User: The target is a response regulatory domain-containing protein from Cytophagales, possibly just one domain of it.

Target sequence: MPKKLRSVVLIDDNETTIFLNNRLLTRLEVADNVLTFSRAEQAFDALWGTETAGAPAHGAPDLVFVDLKMPGMDGFEFLQRFNELPEPVRQQTVLTVLTTSMHAADTARVAQYPNIEYLSKPLTEEKMEKLLKKRF

Starting nanobody: QVQLQESGGGLVQPGGSLRLSCAASGSVSSINYMGWYRQVPGKERELVATISSNGRTYFADSARGRFTISRGNAKNTVYLQMNNLKPEDTAVYYCWSLRGFSLEGQTWGQGTQVTVSS

This is the structural model for those sequences.
């Protein structure tokens, strides 16, 4: 079994999705901390913003789930910002798109970035187990 | 504001070992990451290994299994232990540090030559 993660981040503007995924992650005891954000720009600033430079409270996240369609900064913009981080910073985090969209155009846009996982909603115990086994 | 000084390079035969050291000075308390890149003439610098302030390490595929990275007790010195060296490991090795998470927080050392040849 993989070691318990230090932190997992959920980014989705849908309150029901956040609640259900947080419950699942908590029940499976995947991580010491589960952080949730309804706005991608707030998540990015909390994890990699200038105010967190030096000593973020939980360290770099091990795993991030981000939805593609959100108001303000969307999931594609989040991916672009993440990809602009220095390589050593990016390598600390497994970034997973978790979305209802399975359109070929959306998957193709995400595939332009290295090492991004793409999962369909809903997040399930089976999907979590496969993801953890693959990347951890 | 941060200065990095490498040491430990040199000439070694294939299969040999070297230990590189990097000492950071100046504003060292805000460094999130330290590590090593290398550069062969005519090519881009490539990442070799990093260690975060909380001890988490990363290795490029070419280094994984052969190299280890560690910090000194004071957290402002980093070591790269290179084992089973190959001719393709010949390069200038640069110490690298990162304050924050953006490229403007980077600092580079002057480089130390590692040459692996029979």
């Amino acid at each position: 079994m993989p070691k318990k993660l230090r932190s997992v981040v959920l980014i989705d503007d849908n309150e029901t999705t956040i609640f259900l995924n947080n419950r699942l992650l908590t029940r499976l005891e995947v991580a010491d901390n589960v952080l949730t954000f309804s706005r991608a720009e707030q998540a990015f600033d909390a994890l990699w913003g200038t105010e967190t430079a030096g000593a973020p409270a939980h360290g770099a996240p091990d795993l991030v789930f981000v939805d593609l369609k959100m108001p303000g900064m969307d999931g594609f913009e989040f991916l672009q910002r993440f990809n602009e981080l220095p390589e050593p910073v990016r390598q600390q985090t497994v970034l997973t798109v978790l979305t209802t969209s399975m359109h070929a155009a959306d998957t193709a846009r995400v595939a332009q970035y290295p090492n991004i996982e793409y999962l369909s909603k809903p997040l399930t115990e089976e999907k979590m187990e496969k993801l953890l086994k693959k990347r951890f | 504001q941060v200065q990095l000084q490498e040491s430990g390079g040199g000439l070694v035969q294939p299969g040999g070992s070297l230990r590189l050291s990097c000492a950071a000075s100046g504003s060292v308390s805000s460094i999130n990451y330290m590590g090593w890149y290398r550069q062969v003439p005519g090519k881009e610098r490539e990442l070799v290994a990093t260690i975060s302030s909380n001890g988490r390490t990363y290795f490029a595929d070419s280094a994984r299994g052969r190299f280890t990275i560690s910090r000194g007790n004071a957290k402002n010195t980093v070591y790269l232990q290179m084992n089973n060296l190959k001719p393709e490991d010949t390069a200038v090795y640069y110490c690298w540090s990162l304050r924050g998470f953006s490229l403007e927080g980077q600092t580079w050392g002057q480089g130390t030559q590692v040459t692996v040849s029979s």

How does this design sit?

Model: All structures and binding changes here are computational predictions, not observations. Numbering runs sequentially along each chain, without an antibody scheme.

The nanobody covers a mostly helical stretch of the target, from Pro86 to Gln92, using Tyr33 in CDR1, framework Leu47, Thr50 and Tyr58 in CDR2, and Trp96, Leu98 and Leu103 in CDR3. Its Phe101 reaches target Trp48, Pro56 and Val89. Its Arg56 hydrogen-bonds to target Gln92 and forms a salt bridge with Asp62, close to the like-charged Arg6.

User: The first step changes the nanobody by Asn32→Leu, Leu103→Glu and Gly105→Ser. What happens?

Model: Asn32 hydrogen-bonds to the backbone of target Gly54, Leu103 rests on target Pro86, and Gly105 has no regular partner. The variant is a poorer predicted binder, so the start remains the baseline. Its placement is uncertain, leaving no contacts to interpret, though leucine's side chain cannot make asparagine's hydrogen bond.

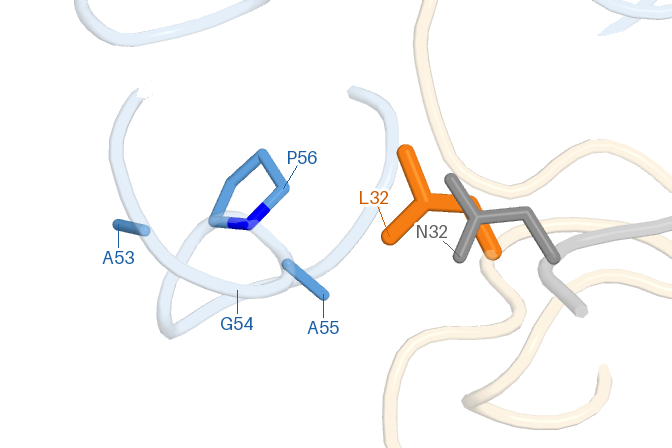
Asn32→Leu near target Gly54 and Ala55, with the old side chain gray, the new one orange and target residues blue. The close-ups each come from a single predicted structure, whose polar contacts are dashed; the description keeps to bonds found in a majority of the models.

User: What about Arg56→Tyr with Tyr58→His?

Model: In CDR2, Arg56 engages target Asp62 and Gln92, while Tyr58 lies against target Gln91. Predicted binding is weaker, and the baseline stays. No reliable arrangement emerges; losing the salt bridge may matter, but the two changes cannot be separated.

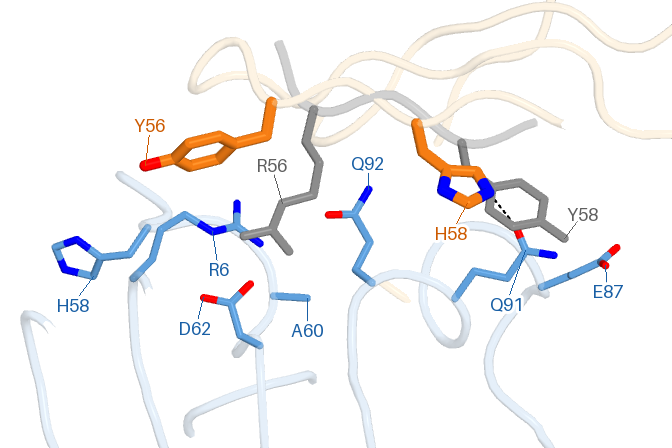
Arg56→Tyr and Tyr58→His with target Arg6, Asp62, Gln91 and Gln92.

User: And Asn54→Asp with Leu103→Pro?

Model: Asn54, in CDR2, only grazes target Arg6, and Leu103 covers target Pro86. Together the changes are predicted to strengthen binding, and both enter the baseline. Asp54 forms a salt bridge with Arg6, which the nanobody's Arg56 now also leans on, while Pro103 keeps the Pro86 contact. Charge pairing is a plausible reason, though proline may contribute by stiffening CDR3.

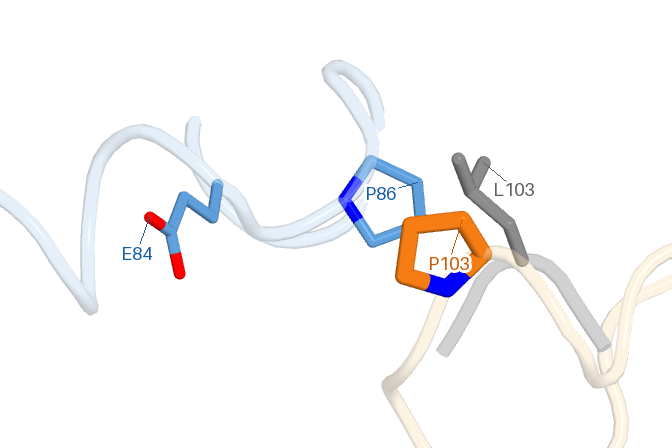
Leu103→Pro beside target Glu84 and Pro86.

User: What does Phe101→Asn do alone?

Model: In this baseline, the CDR3 ring touches target Trp48, Thr52 and Val89. The change is predicted to be helpful and is carried forward. Asn101 still meets Trp48 and Val89, while the nanobody's Asn32 loses its hydrogen bond to target Gly54. These contacts do not explain the gain, but the site evidently accepts a polar side chain.

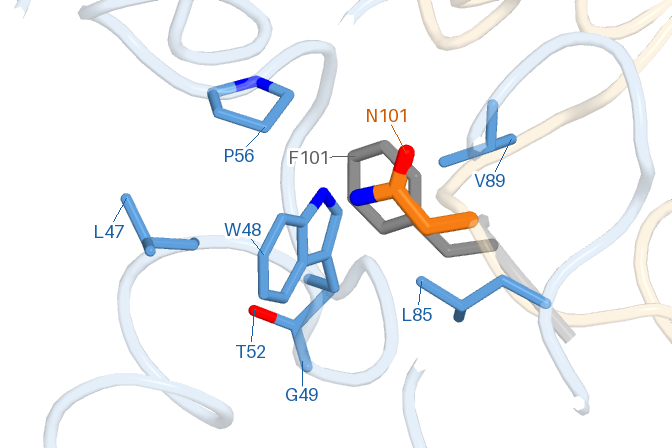
Phe101→Asn among target Trp48, Thr52 and Val89.

User: How do Asp54→Ala, Tyr58→Trp and Pro103→Leu fare?

Model: The old residues contact target Arg6, Gln91 and Pro86, respectively. This variant is predicted to bind more weakly and is dropped. Trp58 and Leu103 keep their predecessors' partners, but Ala54 has none, and the nanobody's Asn101 slips off target Val89. The missing salt bridge is a likely contributor.

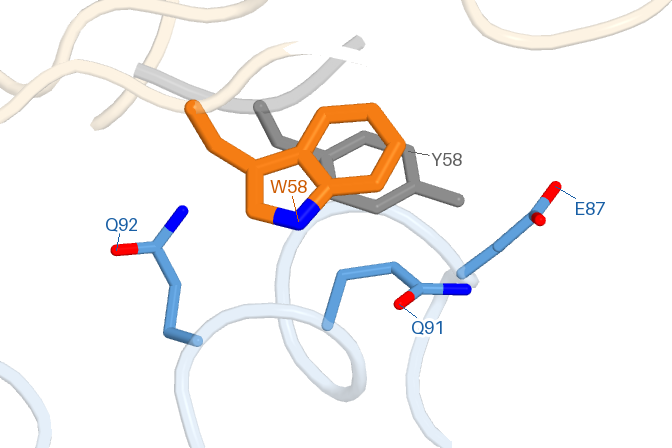
Tyr58→Trp near target Glu87, Gln91 and Gln92.

User: Suppose the changes are Asp54→Asn, Asn101→Phe and Pro103→Arg.

Model: Asp54 pairs with target Arg6, Asn101 touches target Trp48 and Val89, and Pro103 sits on target Pro86. The set is predicted to be harmful, so the baseline holds. Phe101 keeps both contacts, and new hydrogen bonds join Arg103 to the target's Glu84 backbone and Arg56 to its Gln92. However, Asn54 cannot form the salt bridge, and Arg103 approaches the positive target Arg90. Those charge effects may outweigh the gains.

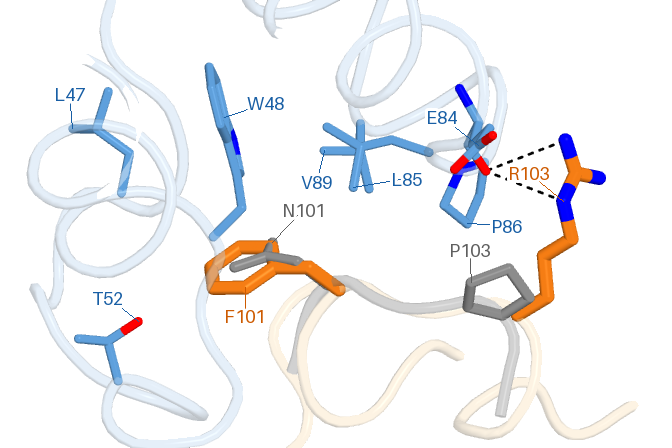
Asn101→Phe and Pro103→Arg with target Trp48, Glu84, Pro86 and Val89.

User: What about Tyr58→Gly by itself?

Model: That removes the CDR2 ring lying against target Gln91. The result is a better predicted binder and becomes the baseline. Gly58 hardly meets target Gln91 or Gln92, but the backbone of its neighbor Phe59 gains a hydrogen bond to Gln91. Glycine's small size and flexibility probably let the main chain reach this partner.

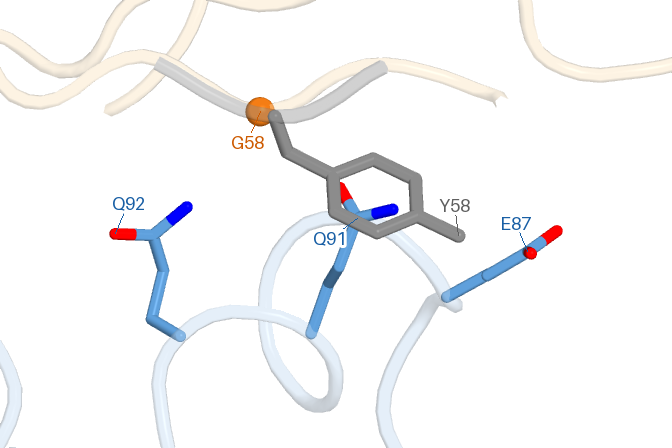
Tyr58→Gly beside target Glu87, Gln91 and Gln92.

User: How about Ser30→Asn, Asn101→Trp and Pro103→Glu?

Model: Ser30, in CDR1, skims target Thr52 and Gly54; Asn101 contacts target Trp48 and Val89, and Pro103 target Pro86. Predicted binding is much weaker, and none is kept. Asn30 stays peripheral, Trp101 adds a hydrogen bond to Thr52, and the nanobody's Asn32 regains its bond to Gly54. But Glu103 largely leaves Pro86. A carboxylate may suit that nonpolar ring poorly, although tryptophan's bulk could also be responsible.

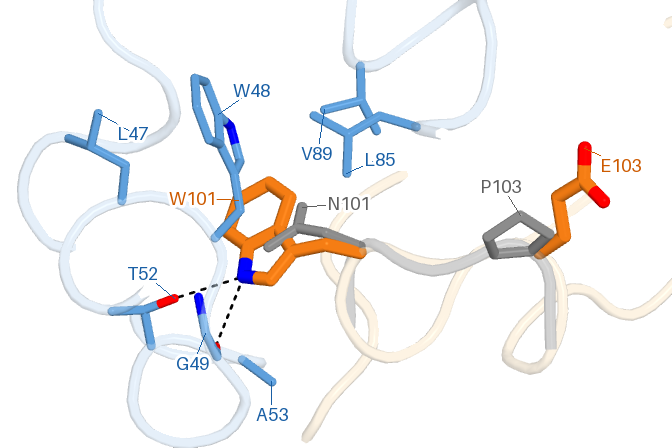
Asn101→Trp and Pro103→Glu with target Trp48, Thr52, Leu85 and Val89.

User: And Arg56→Tyr with Gly58→Pro?

Model: Arg56 lies against target Arg6 and pairs with target Asp62, while Gly58 is at the edge of target Gln91 and Gln92. The pair is predicted to weaken binding sharply and is discarded. Tyr56 touches Arg6 and hydrogen-bonds to Asp62, and Pro58 meets both glutamines. The nanobody's Phe59 reaches target Phe136 but loses its backbone bond to Gln91, and its Asn101 leaves target Val89. Proline may restrict the backbone shape that bond needs.

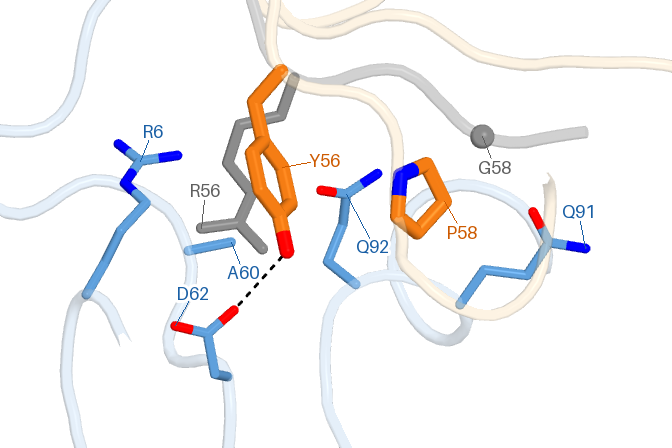
Arg56→Tyr and Gly58→Pro with target Arg6, Asp62, Gln91 and Gln92.

User: What comes of Asp54→Pro and Trp96→Arg?

Model: Asp54 supplies the salt bridge to target Arg6, and Trp96, in CDR3, lies against target Pro88. This is a far poorer predicted binder, so the baseline stands. The complex cannot be modelled with confidence. Losing either the charge pair or the aromatic surface against proline could be costly.

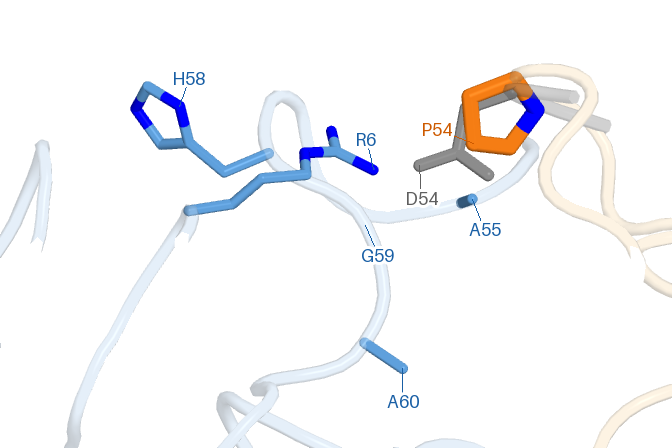
Asp54→Pro near target Arg6, His58 and Gly59, with the variant laid onto the earlier design's pose.

User: What about Gly100→Thr?

Model: This CDR3 glycine only brushes target Thr50. The change is predicted to be very harmful and is not adopted. With no trustworthy placement, contacts offer no explanation. The loop may need a backbone turn that glycine allows, or lack room for a branched side chain.

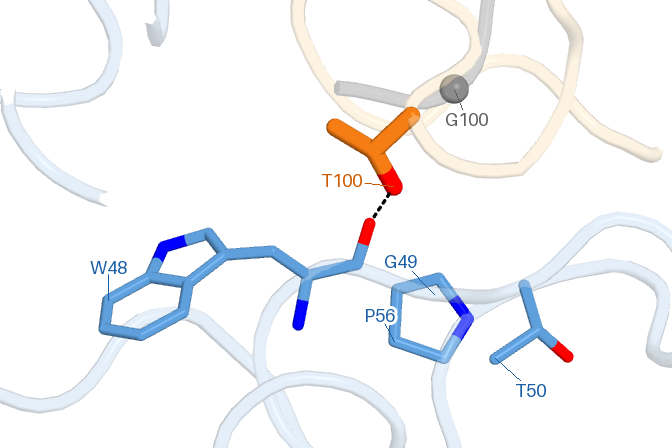
Gly100→Thr near target Trp48, Gly49 and Thr50.

User: And Asn101→Gly, next door?

Model: Asn101 rests against target Trp48 and Val89. The variant is predicted to bind much more weakly, leaving the baseline intact. The nanobody's Gly101 and Ser102 make new hydrogen bonds to the Trp48 backbone, but the side-chain contacts at 101 vanish, as does Phe59's bond to target Gln91. The new bonds apparently cannot make up for those losses.

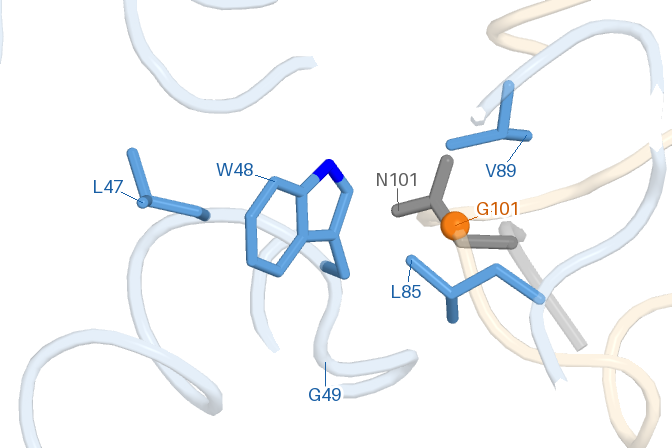
Asn101→Gly beside target Trp48, Leu85 and Val89.

User: How do Ser30→Gly, Arg56→Trp and Asn101→Tyr work out?

Model: Ser30 is marginally near target Thr52 and Gly54, Arg56 contacts target Arg6 and Asp62, and Asn101 touches target Trp48 and Val89. Predicted binding is stronger, and all three join the baseline. Gly30 has no lasting partner, Trp56 settles against target Gln91 and Gln92, and Tyr101 keeps Trp48 and Val89. The nanobody's Tyr33 gains a hydrogen bond to Gln92. Broad ring contacts and relief from repulsion by Arg6 may offset the lost Asp62 salt bridge, but no single change can be credited.

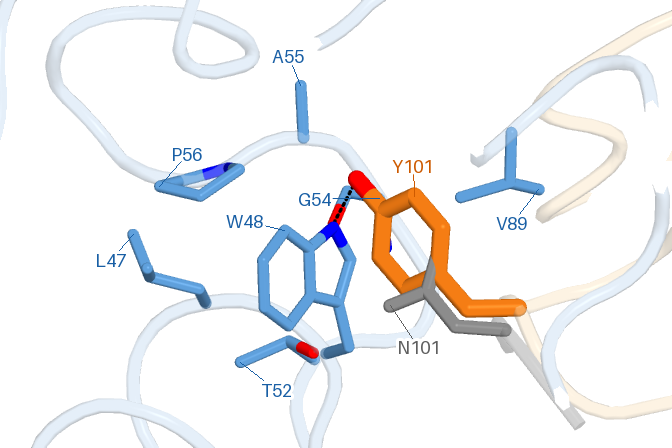
Asn101→Tyr among target Trp48, Thr52 and Val89.

User: What of Tyr33→Leu, Thr50→Trp and Gln106→Ile?

Model: Tyr33 spans target Pro88, Val89 and Gln92, hydrogen-bonding to the last. The nanobody's Thr50 meets Pro88, and its Gln106 grazes target Pro86. The combination is predicted to weaken binding greatly and is rejected. Leu33 loses Gln92, and Ile106 remains peripheral. Trp50 spreads over Pro88 and both glutamines, hydrogen-bonding to Gln91, while Trp56 moves off them toward target Arg6. The two tryptophans may compete for one surface.

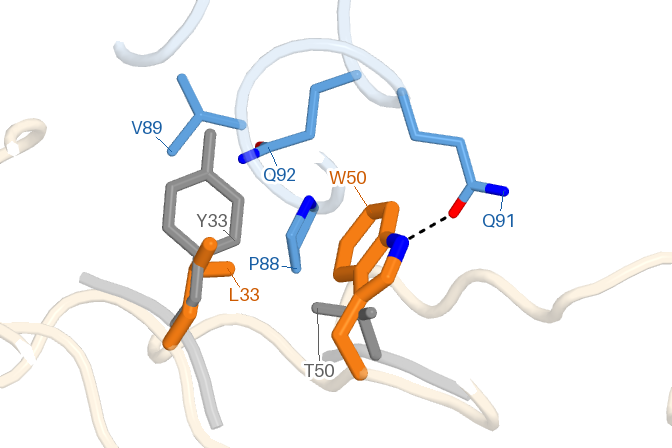
Tyr33→Leu and Thr50→Trp with target Pro88, Val89, Gln91 and Gln92.

User: And Phe59→Ala, Trp96→Thr and Tyr101→Leu?

Model: Phe59 bonds through its backbone to target Gln91, Trp96 covers target Pro88, and Tyr101 meets target Trp48 and Val89. The variant is a much poorer predicted binder, so the baseline continues. Its position on the target is unresolved. Removing three aromatic rings could cost both interface surface and internal support.

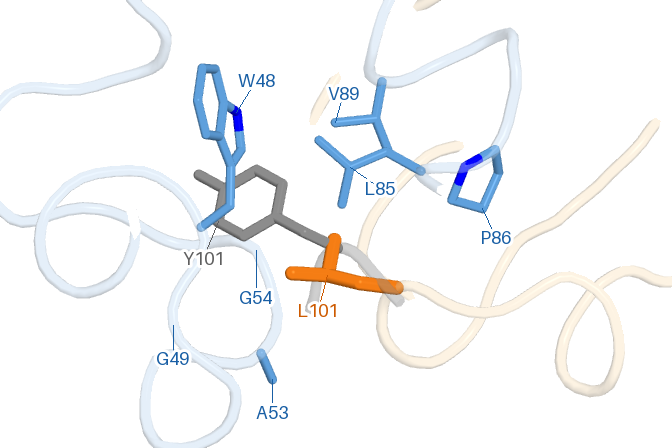
Tyr101→Leu near target Trp48, Leu85 and Val89.

User: What do Trp56→Leu and Gly58→Asp do?

Model: Trp56 lies across target Gln91 and Gln92, with Gly58 just skirting Gln91. Predicted binding is far weaker, and neither is retained. Leu56 only brushes target Arg6 and Gln92, Asp58 makes little contact, and the nanobody's Phe59 loses its bond to Gln91. Both the smaller surface at 56 and the added side chain at 58 may contribute.

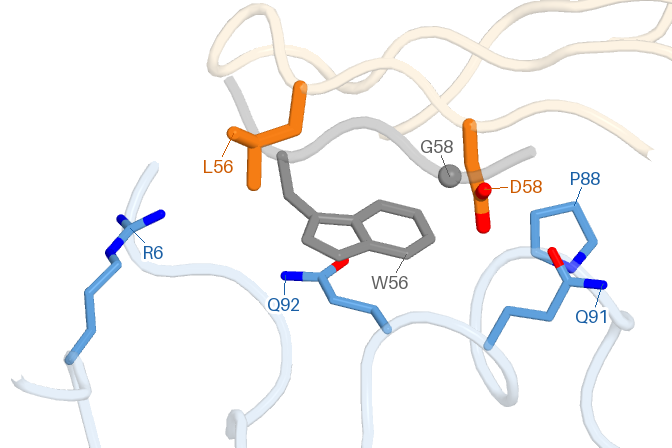
Trp56→Leu and Gly58→Asp with target Arg6, Gln91 and Gln92.

User: What about Gly58→Thr alone?

Model: Gly58 has only a faint contact with target Gln91. The change is predicted to be harmful, so glycine stays. Thr58 adds no real contact, and Phe59's backbone bond to Gln91 disappears again. This supports the inference that a side chain at 58 interferes with that bond.

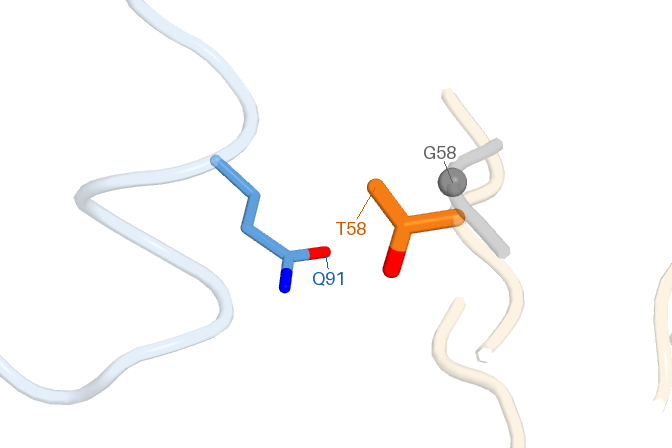
Gly58→Thr beside target Gln91.

User: Which design is best overall?

Model: The baseline carrying Ser30→Gly, Asn54→Asp, Arg56→Trp, Tyr58→Gly, Phe101→Tyr and Leu103→Pro. It is predicted to bind far more tightly than the start, with a confidently modelled interface.

Final sequence: QVQLQESGGGLVQPGGSLRLSCAASGSVSGINYMGWYRQVPGKERELVATISSDGWTGFADSARGRFTISRGNAKNTVYLQMNNLKPEDTAVYYCWSLRGYSPEGQTWGQGTQVTVSS

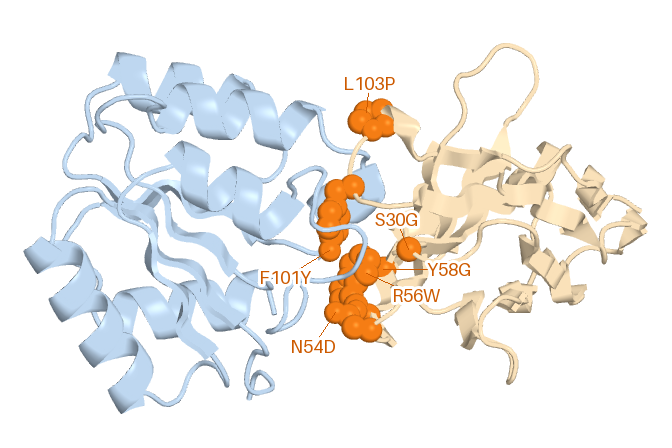
The whole final complex, with the target pale blue, the nanobody pale orange and side chains that differ from the start as orange spheres.

User: So what does this target want from a binder?

Model: The predictions favor close cover of target Pro86, Pro88 and Val89 by rings and nonpolar surfaces. The nanobody provides this through Tyr33, Leu47, Thr50, Trp96, Leu98 and Pro103, with Tyr33 also hydrogen-bonding to target Gln92. In CDR2, they favor an acidic residue at 54 facing target Arg6 and a broad ring at 56 over target Gln91 and Gln92, though those changes were only tested in combinations.

Single changes give the clearest guidance. The predictions favor glycine at nanobody position 58, apparently so that the backbone at 59 can reach target Gln91, and glycine over threonine at 100. Position 101 needs a side chain against target Trp48 and Val89; asparagine and tyrosine, both able to hydrogen-bond, appear in improved designs.

Avoid side chains at 58 and glycine at 101. On less direct evidence, also avoid charge at 103, bulk at 50 and stripping the rings from 33 and 96. Extra hydrogen bonds repeatedly accompany weaker predicted binding when established contacts are lost.